Mutational analysis of a nanobody against a DUF1801 domain-containing protein

The target is a DUF1801 domain-containing protein from Actinomycetes.

Target sequence: MAETSTGLSATERAAVKQRAKELRDQEKAGKSREAGTAAVLEAIAKLGDDDRSLAEGLHRVVGEVAPQLVPKTYYGFPGYANDEGKVVLFLKPSSKFKERYATFTFEDRSTLDDGDIWAVAFAAHRWSPAVEKKVRELVKAATA

Starting nanobody, numbered sequentially along the chain: EVQLVESGGGLVQAGGSLRLSCVASGITISNKILAWYRQPPGNERDWVATIASKTTYYADSVKGRFTVSRDNAKNTLYLQMNSLEPEDTATYYCWDYTNNIWGQGTLVTVSS

In silico complex, binder last:
């Protein structure tokens, strides 16, 4: 009848210590997710109309399709990271680079692989039902 | 000149409700992304809620209890706060990310 950590076996003490660490890491990740969400929403709010429509749409789609991803700004852009903290995809706004289009860009941790060559960047002008349909498909495939 | 003016704060018992208002002038708030933040006594400002074009977002501590909305005709952002807890005691600010403008804040005190 071991009632304290000092009364537990070495195996039991190790298990308790590991669980305590896991709970602290979960709390830290939760606070990081809220901070990341606020930061990404701020980055989105500062975009011009067309870029903002794409970023808002992407944010909503990621939350619906790949909720395990954590919002995280990437070079100041709206991004979404995996549980290792690696950005899987982000929106590259058109206006910051004086380009005709924004780009949904998929990074090294995405799972869009298809043979020896595949697309990882997709140009878009503004959010629409057609863009939403494609982005949903891409986000599902990239996070499968 | 762009201004945001919060109102509706006050003293309320735990379990009670308040509705905060943030009236904007000098800008039109329709389709803007706007937020509520709060600053508990002696602490940093914390994000509370954001309203975007089609979706609202909430901090975990307020989900299910708080609702952000806007009335474009009145150029006003709202925060409906239900089931208030003492931990909700703070000065509440509305925030316009686009223009980097805060309101003056409205104090909410929740007594046990």
């Amino acid at each position: 009848m071991a009632e304290t950590s000092t009364g537990l076996s070495a195996t039991e003490r190790a298990a308790v210590k590991q669980r305590a660490k896991e709970l602290r890491d979960q709390e830290k990740a939760g606070k990081s997710r809220e901070a990341g969400t606020a930061a990404v929403l701020e980055a989105i709010a500062k975009l011009g109309d067309d870029d903002r429509s794409l970023a808002e749409g992407l944010h909503r789609v990621v939350g619906e399709v790949a909720p395990q991803l954590v919002p995280k700004t990437y070079y100041g852009f709206p991004g979404y990271a995996n549980d290792e903290g690696k950005v899987v995809l982000f929106l590259k706004p058109s206006s910051k680079f004086k380009e005709r289009y924004a780009t949904f860009t998929f990074e090294d941790r995405s799972t869009l692989d298809d043979g020896d060559i595949w697309a990882v960047a997709f140009a878009a002008h503004r959010w629409s039902p057609a863009v939403e349909k494609k982005v949903r498909e891409l986000v599902k495939a990239a996070t499968a | 000149e762009v201004q945001l003016v919060e109102s509706g704060g006050g003293l309320v018992q735990a379990g009670g409700s308040l509705r905060l208002s943030c009236v904007a002038s000098g800008i039109t708030i329709s389709n803007k992304i706007l937020a509520w933040y709060r600053q508990p006594p002696g602490n940093e400002r914390d994000w509370v809620a954001t309203i975007a074009s089609k979706t609202t977002y909430y901090a975990d501590s307020v989900k299910g209890r708080f609702t952000v909305s806007r009335d474009n005709a009145k150029n006003t952002l709202y925060l409906q706060m239900n089931s208030l807890e003492p931990e909700d005691t703070a000065t509440y600010y509305c925030w316009d990310y686009t223009n980097n403008i805060w309101g003056q804040g409205t104090l909410v005190t929740v007594s046990s």

All structures and effects on binding described here are computed predictions, not laboratory measurements.

The first round introduces p.Asn100Phe in CDR3, where the asparagine only grazes target Lys46. The modeled complex suggests that the mutation greatly loosens binding relative to the starting design. No reliable pose emerges, so the cause is uncertain, although a large hydrophobic ring may be ill suited to this polar edge of the interface.

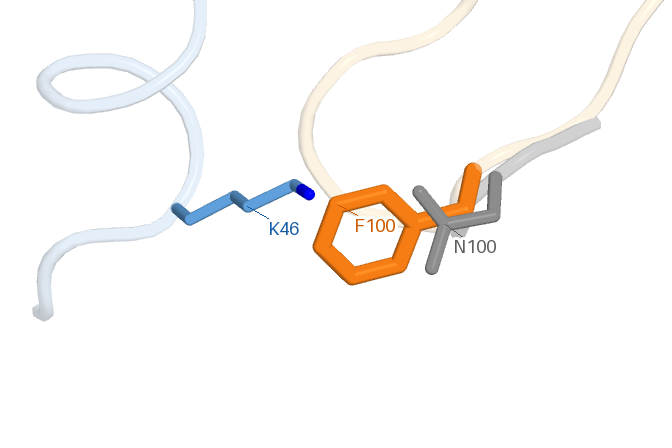
The p.Asn100Phe variant is overlaid on the earlier pose near Lys46, with the old side chain gray, the new one orange and target residues blue. Throughout, dashed lines are the polar contacts of just the one model drawn; some don't hold up in repeat predictions, and the text doesn't count them.

The second round tests p.Tyr57Ile in CDR2, whose tyrosine rests against target Leu41 and His59. Placed in the starting design, it shifts predicted binding very unfavorably, and the nanobody cannot be positioned with confidence. A branched aliphatic side chain may be unable to reproduce the fit of the flat ring.

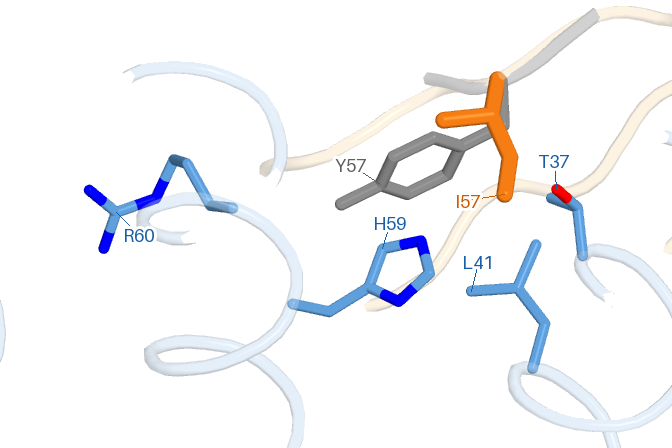
The p.Tyr57Ile variant is overlaid on the earlier pose beside target Leu41 and His59.

The third round combines p.Tyr57Ile with p.Thr55Arg, which replaces a CDR2 threonine in marginal contact with target Arg60. Versus the starting design, the pair is predicted to bind far worse, again without a dependable pose. The new arginine might repel Arg60, but the isoleucine alone already incurs a large loss, so no separate effect can be assigned.

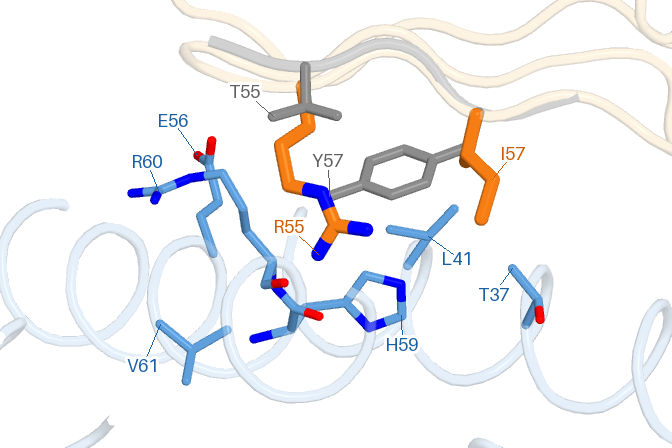
The p.Thr55Arg and p.Tyr57Ile variant is overlaid on the earlier pose near target Leu41, His59 and Arg60.

The fourth round turns to CDR1 with p.Ile33Met. The isoleucine packs against target Ile44, Ala45, Arg52 and Glu56, all in helices. The prediction is improved binding, and the variant becomes the best design so far. Methionine keeps these contacts and adds target Leu41, although binder Thr98 loses its hydrogen bond to the backbone of Ala45. The longer, flexible side chain plausibly covers more hydrophobic surface in this setting.

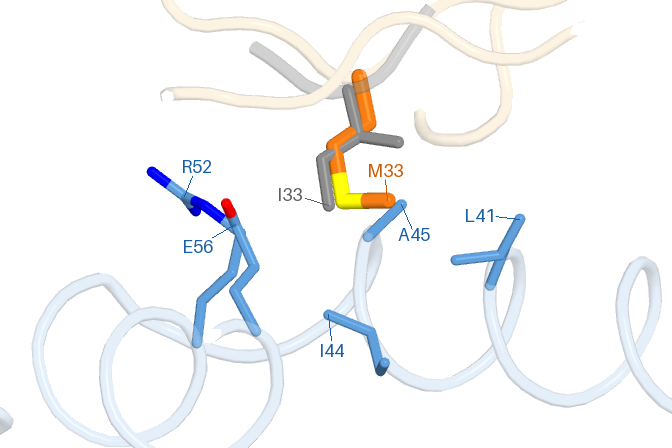
The p.Ile33Met mutation is shown among target Leu41, Ile44, Ala45, Arg52 and Glu56.

The fifth round pairs p.Ala59Asn in CDR2 with p.Trp95Lys in CDR3. The alanine lies against target Glu34, whereas the tryptophan has no stable contact with the target. The upshot is that predicted binding improves over the best design so far, and both mutations are carried forward. Asn59 still packs on Glu34, and Lys95 forms a salt bridge with target Glu42, while binder Ser53 loses its backbone hydrogen bond to target Glu56. The new charge pair is an attractive explanation, but neither mutation is tested alone.

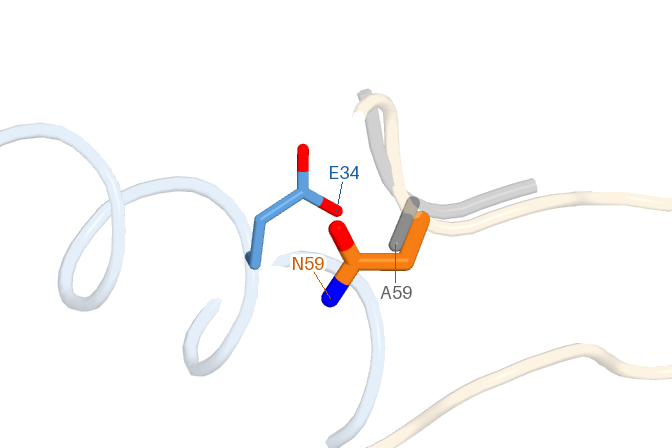
The p.Ala59Asn mutation is shown beside target Glu34.

The sixth round examines p.Thr98Tyr in CDR3, where the threonine now only brushes target Ala45. The mutation makes predicted binding little different, and the best design so far is retained. The tyrosine lies against target Lys46, and binder Ser53 regains its backbone hydrogen bond, but these additions apparently bring no net benefit.

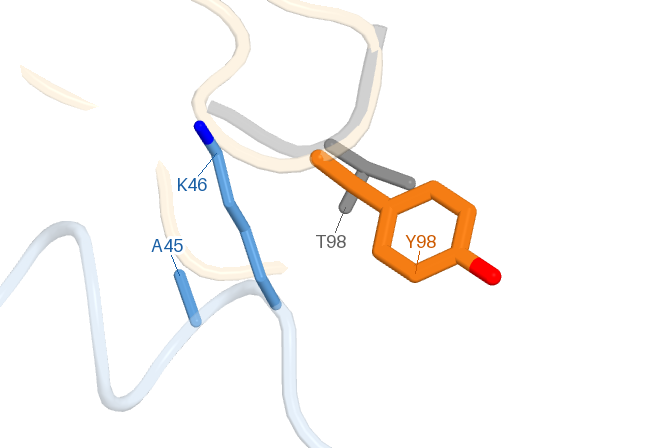
The p.Thr98Tyr mutation is shown with target Ala45 and Lys46.

The seventh round applies p.Tyr57Lys to the ring that covers target Leu41 and His59. The modeled complex suggests much looser binding than in the best design so far. No trustworthy pose is obtained. A positive charge may be poorly accommodated beside the leucine, particularly with target Arg60 in the vicinity.

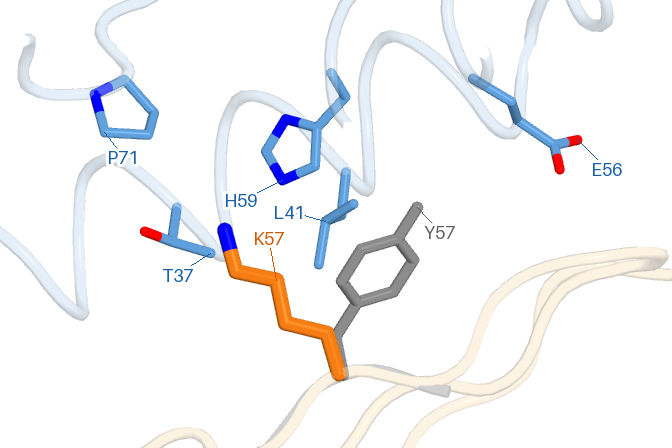
The p.Tyr57Lys variant is overlaid on the earlier pose near target Leu41, Glu56 and His59.

The eighth round replaces two tyrosines through p.Tyr57His and p.Tyr97Arg. The first contacts target Leu41 and His59, and the second, in CDR3, contacts target Glu42 and Ala45. Placed in the best design so far, the pair shifts predicted binding sharply for the worse and leaves the pose unresolved. Disturbing both packing sites may be too costly, but the individual contributions cannot be separated.

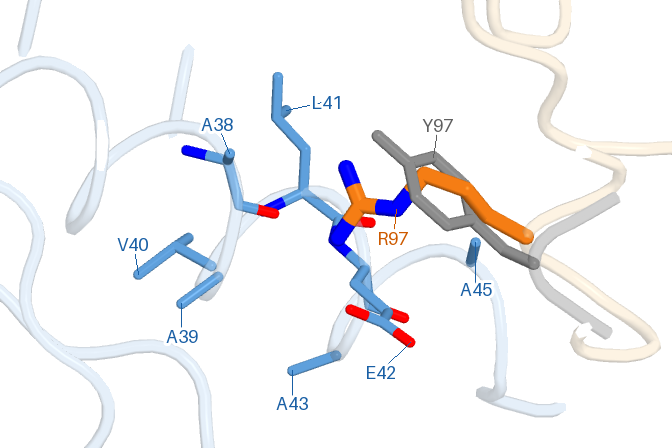
The p.Tyr97Arg mutation is overlaid on the earlier pose near target Leu41, Glu42 and Ala45.

The ninth round changes only the tyrosine lying on target Glu42 and Ala45, with p.Tyr97Val. Versus the best design so far, this variant is predicted to bind far worse. Valine touches the same two residues, and framework Tyr37 gains a hydrogen bond to Glu42. However, two hydrogen bonds disappear, from binder Ser53 to target Glu56 and from the backbone of binder Asp60 to target Glu34. These distant losses suggest that the nanobody sits less well across the whole site.

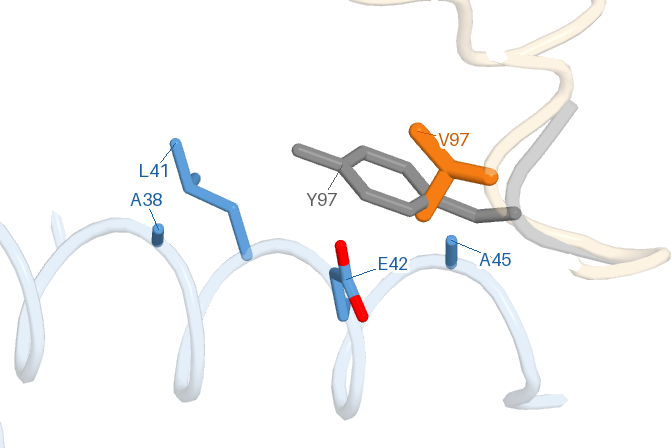
The p.Tyr97Val mutation is shown with target Leu41, Glu42 and Ala45.

The tenth round substitutes the same tyrosine, still against target Glu42 and Ala45, through p.Tyr97Asn. The prediction is essentially unaltered binding, so the best design so far stands. Asparagine packs only on Glu42, but hydrogen bonds appear from binder Tyr37 to Glu42, from the Ser53 backbone to target Glu56, and from Thr98 to the Ala45 backbone. These may offset the lost packing, which implies that the aromatic ring is dispensable.

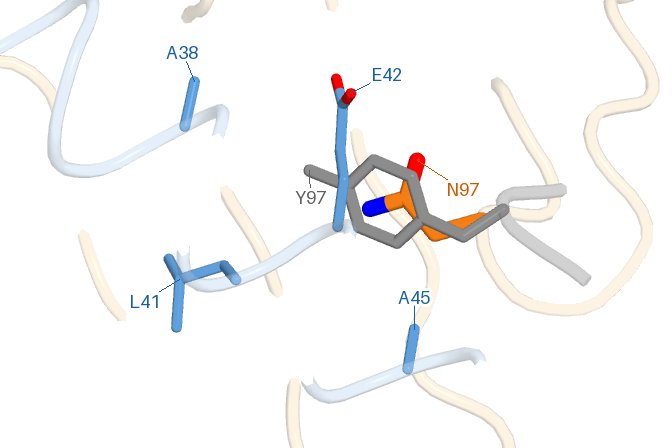
The p.Tyr97Asn mutation is shown with target Leu41, Glu42 and Ala45.

The eleventh round introduces p.Ser53Gly in CDR2, removing the hydroxyl that hydrogen bonds to target Glu56. Predicted binding deteriorates greatly relative to the best design so far, and no convincing pose remains. Glycine offers the carboxylate no side-chain donor and may also make the loop more mobile.

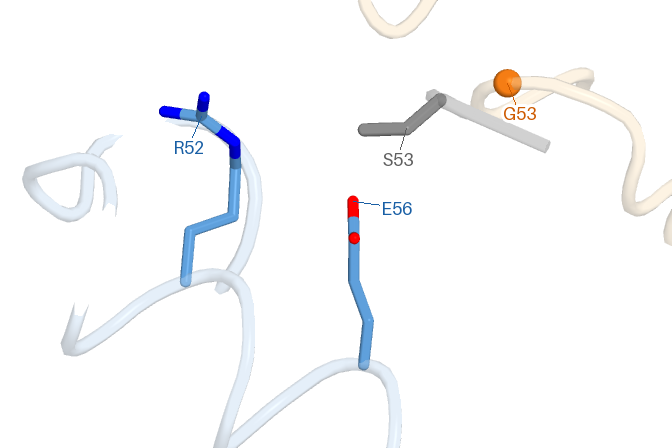
The p.Ser53Gly mutation is shown near target Arg52 and Glu56.

The twelfth round tests p.Met33Val, shortening a side chain that now contacts target Leu41, Ile44, Ala45 and Glu56. It makes predicted binding weaker than in the best design so far. Valine reaches only Ala45, and framework Trp47 loses contact with Leu41, although the Ser53 backbone hydrogen bond returns. The side chain is probably too short to fill this part of the interface.

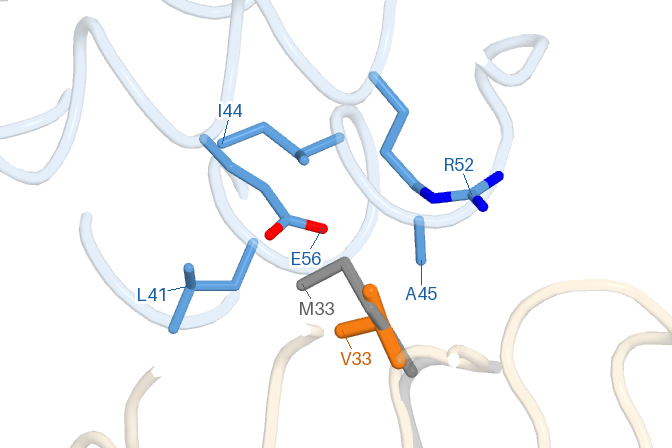
The p.Met33Val mutation is shown among target Leu41, Ile44, Ala45, Arg52 and Glu56.

The thirteenth round combines p.Thr98Trp and p.Asn100Leu, at CDR3 residues that make only glancing contact with target Ala45 and Glu42, respectively. The modeling suggests far looser binding than in the best design so far, with no credible pose. Either mutation could be responsible, although the result echoes the earlier hydrophobic substitution at position 100.

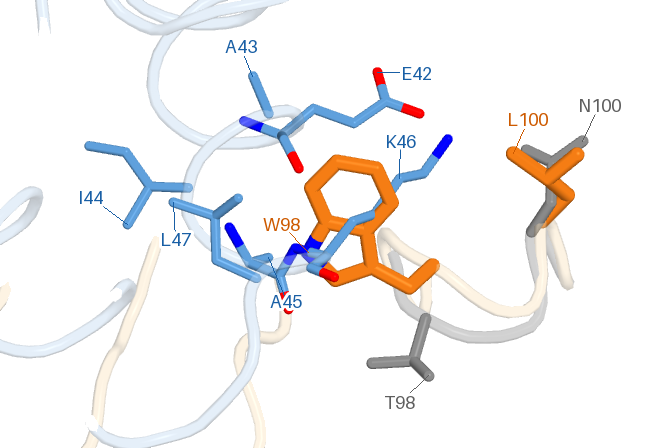
The p.Thr98Trp and p.Asn100Leu variant is overlaid on the earlier pose near target Glu42, Ala45 and Lys46.

The fourteenth round removes the ring on target Leu41 and His59 with p.Tyr57Ala. Placed in the best design so far, the mutation leaves predicted binding roughly where it was and is not adopted. The nanobody takes up a different pose, in which the alanine contacts target Ala38 and Leu41. A very small residue may permit a rearrangement unavailable to isoleucine or lysine, so the result does not show that the original pose can do without tyrosine.

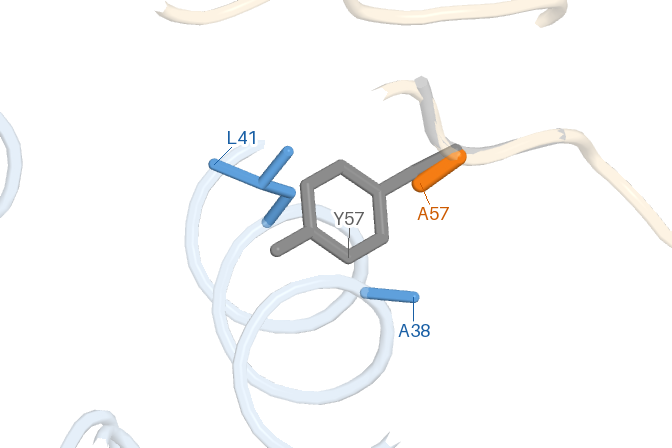
The p.Tyr57Ala mutation is shown near target Ala38 and Leu41, with the old binder overlaid on the new pose.

The fifteenth round introduces p.Ala52Arg in CDR2, where the alanine scarcely meets target Glu56. Versus the best design so far, the variant is predicted to bind much worse. The arginine packs against Glu56 and forms a salt bridge with it, but also approaches the target's own Arg52. Binder Tyr97 gains contact with target Leu41, while Ser53 loses its hydrogen bond to Glu56 and Met33 loses target Ile44. Repulsion and the disruption of neighboring contacts probably outweigh the salt bridge.

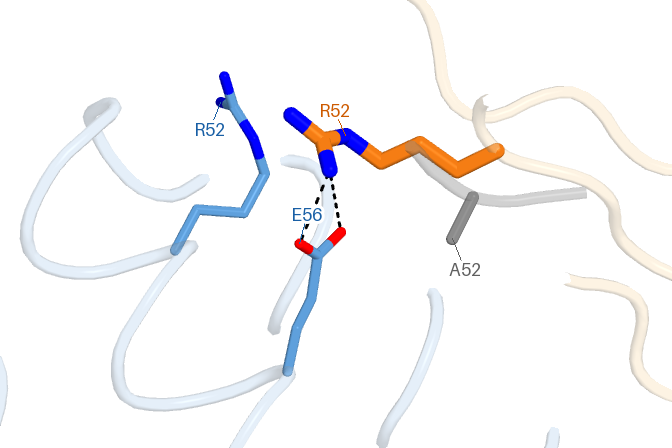
The binder's p.Ala52Arg mutation is shown with target Arg52 and Glu56.

The sixteenth round restores the original CDR1 residue through p.Met33Ile, replacing the methionine on target Leu41, Ile44, Ala45 and Glu56. The prediction is improved binding, and this becomes the best design so far. Isoleucine gives up Leu41 but contacts target Arg52. Binder Tyr97 now reaches Leu41, Trp47 trades Leu41 for target Glu34, and the Ser53 backbone bonds to Glu56 again. The contacts do not fully explain this reversal of the fourth round, but the preference may depend on Asn59 and Lys95, which were introduced in between.

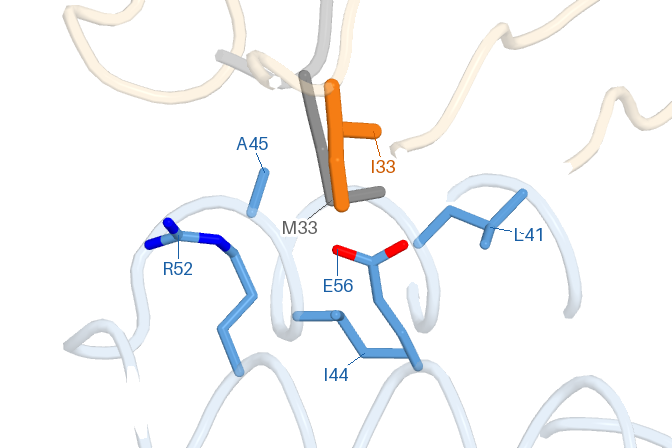
The p.Met33Ile mutation is shown among target Leu41, Ile44, Ala45, Arg52 and Glu56.

The seventeenth round tests p.Tyr97Pro, with the tyrosine now lying against target Leu41, Glu42 and Ala45. Predicted binding improves over the best design so far, and the mutation is kept. Proline retains Glu42 and Ala45, and its backbone hydrogen bonds to target Lys46. Binder Tyr37 gains a hydrogen bond to Glu42, against which Lys95 now also packs. Since valine and asparagine also admit the Tyr37 bond, the advantage more likely comes from the rigid ring holding CDR3 in a suitable conformation.

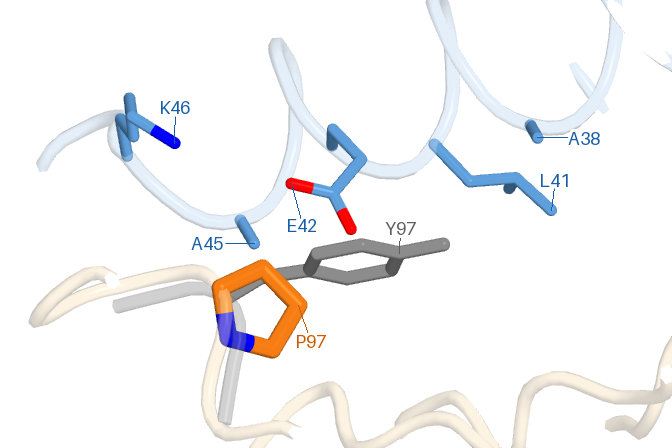
The p.Tyr97Pro mutation is shown with target Glu42, Ala45 and Lys46.

The eighteenth round applies p.Ser53Asn to a serine that hydrogen bonds to target Glu56 through both its side chain and its backbone. The mutation makes predicted binding weaker than in the best design so far and is discarded. Asparagine loses both bonds and makes only slight contact with Glu56. Its amide can donate hydrogen bonds, but the larger side chain probably does not fit the geometry that suits serine.

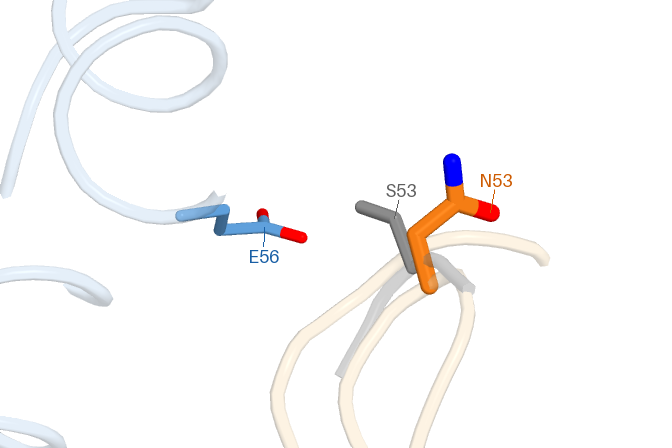
The p.Ser53Asn mutation is shown beside target Glu56.

The best design overall is that of the seventeenth round, which carries p.Ala59Asn, p.Trp95Lys and p.Tyr97Pro. Its interface is modeled with confidence, and it is predicted to bind far better than the starting nanobody.

Final sequence: EVQLVESGGGLVQAGGSLRLSCVASGITISNKILAWYRQPPGNERDWVATIASKTTYYNDSVKGRFTVSRDNAKNTLYLQMNSLEPEDTATYYCKDPTNNIWGQGTLVTVSS

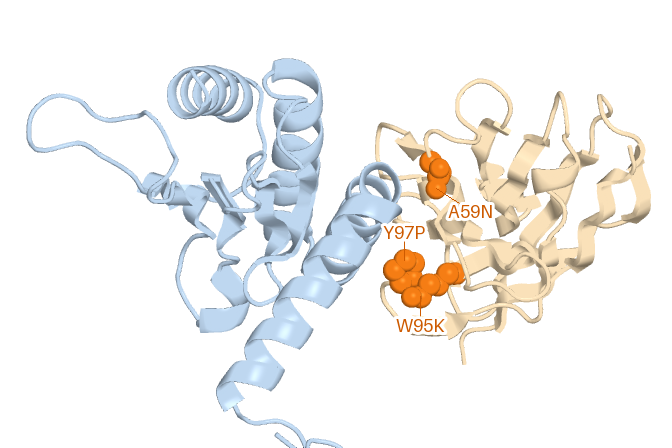
The final complex is shown with the target in pale blue, the binder in pale orange and the side chains that differ from the start as orange spheres.

Taken together, the predictions favor hydrophobic packing on the target's helices, flanked by well-placed polar contacts. Binder position 33 needs enough nonpolar bulk to cover target Ile44 and Ala45, with isoleucine preferred in the later background. Tyr57 and Thr50 cover target Leu41, while Trp47 rests on target Glu34, Thr37 and Ala38, with Asn59 and the Asp60 backbone also meeting Glu34. Target Glu56 is best served by serine at position 53, and target Glu42 by the charge of Lys95 and the hydroxyl of Tyr37. Proline is favored at position 97, where it and Thr98 hydrogen bond to target Lys46 and Ala45, respectively.

The predictions argue against valine at positions 33 and 97, glycine or asparagine at 53, isoleucine or lysine at 57, and large hydrophobic residues at 100. They also disfavor arginine at binder position 52, where a salt bridge comes at the cost of a nearby like charge and the loss of established contacts.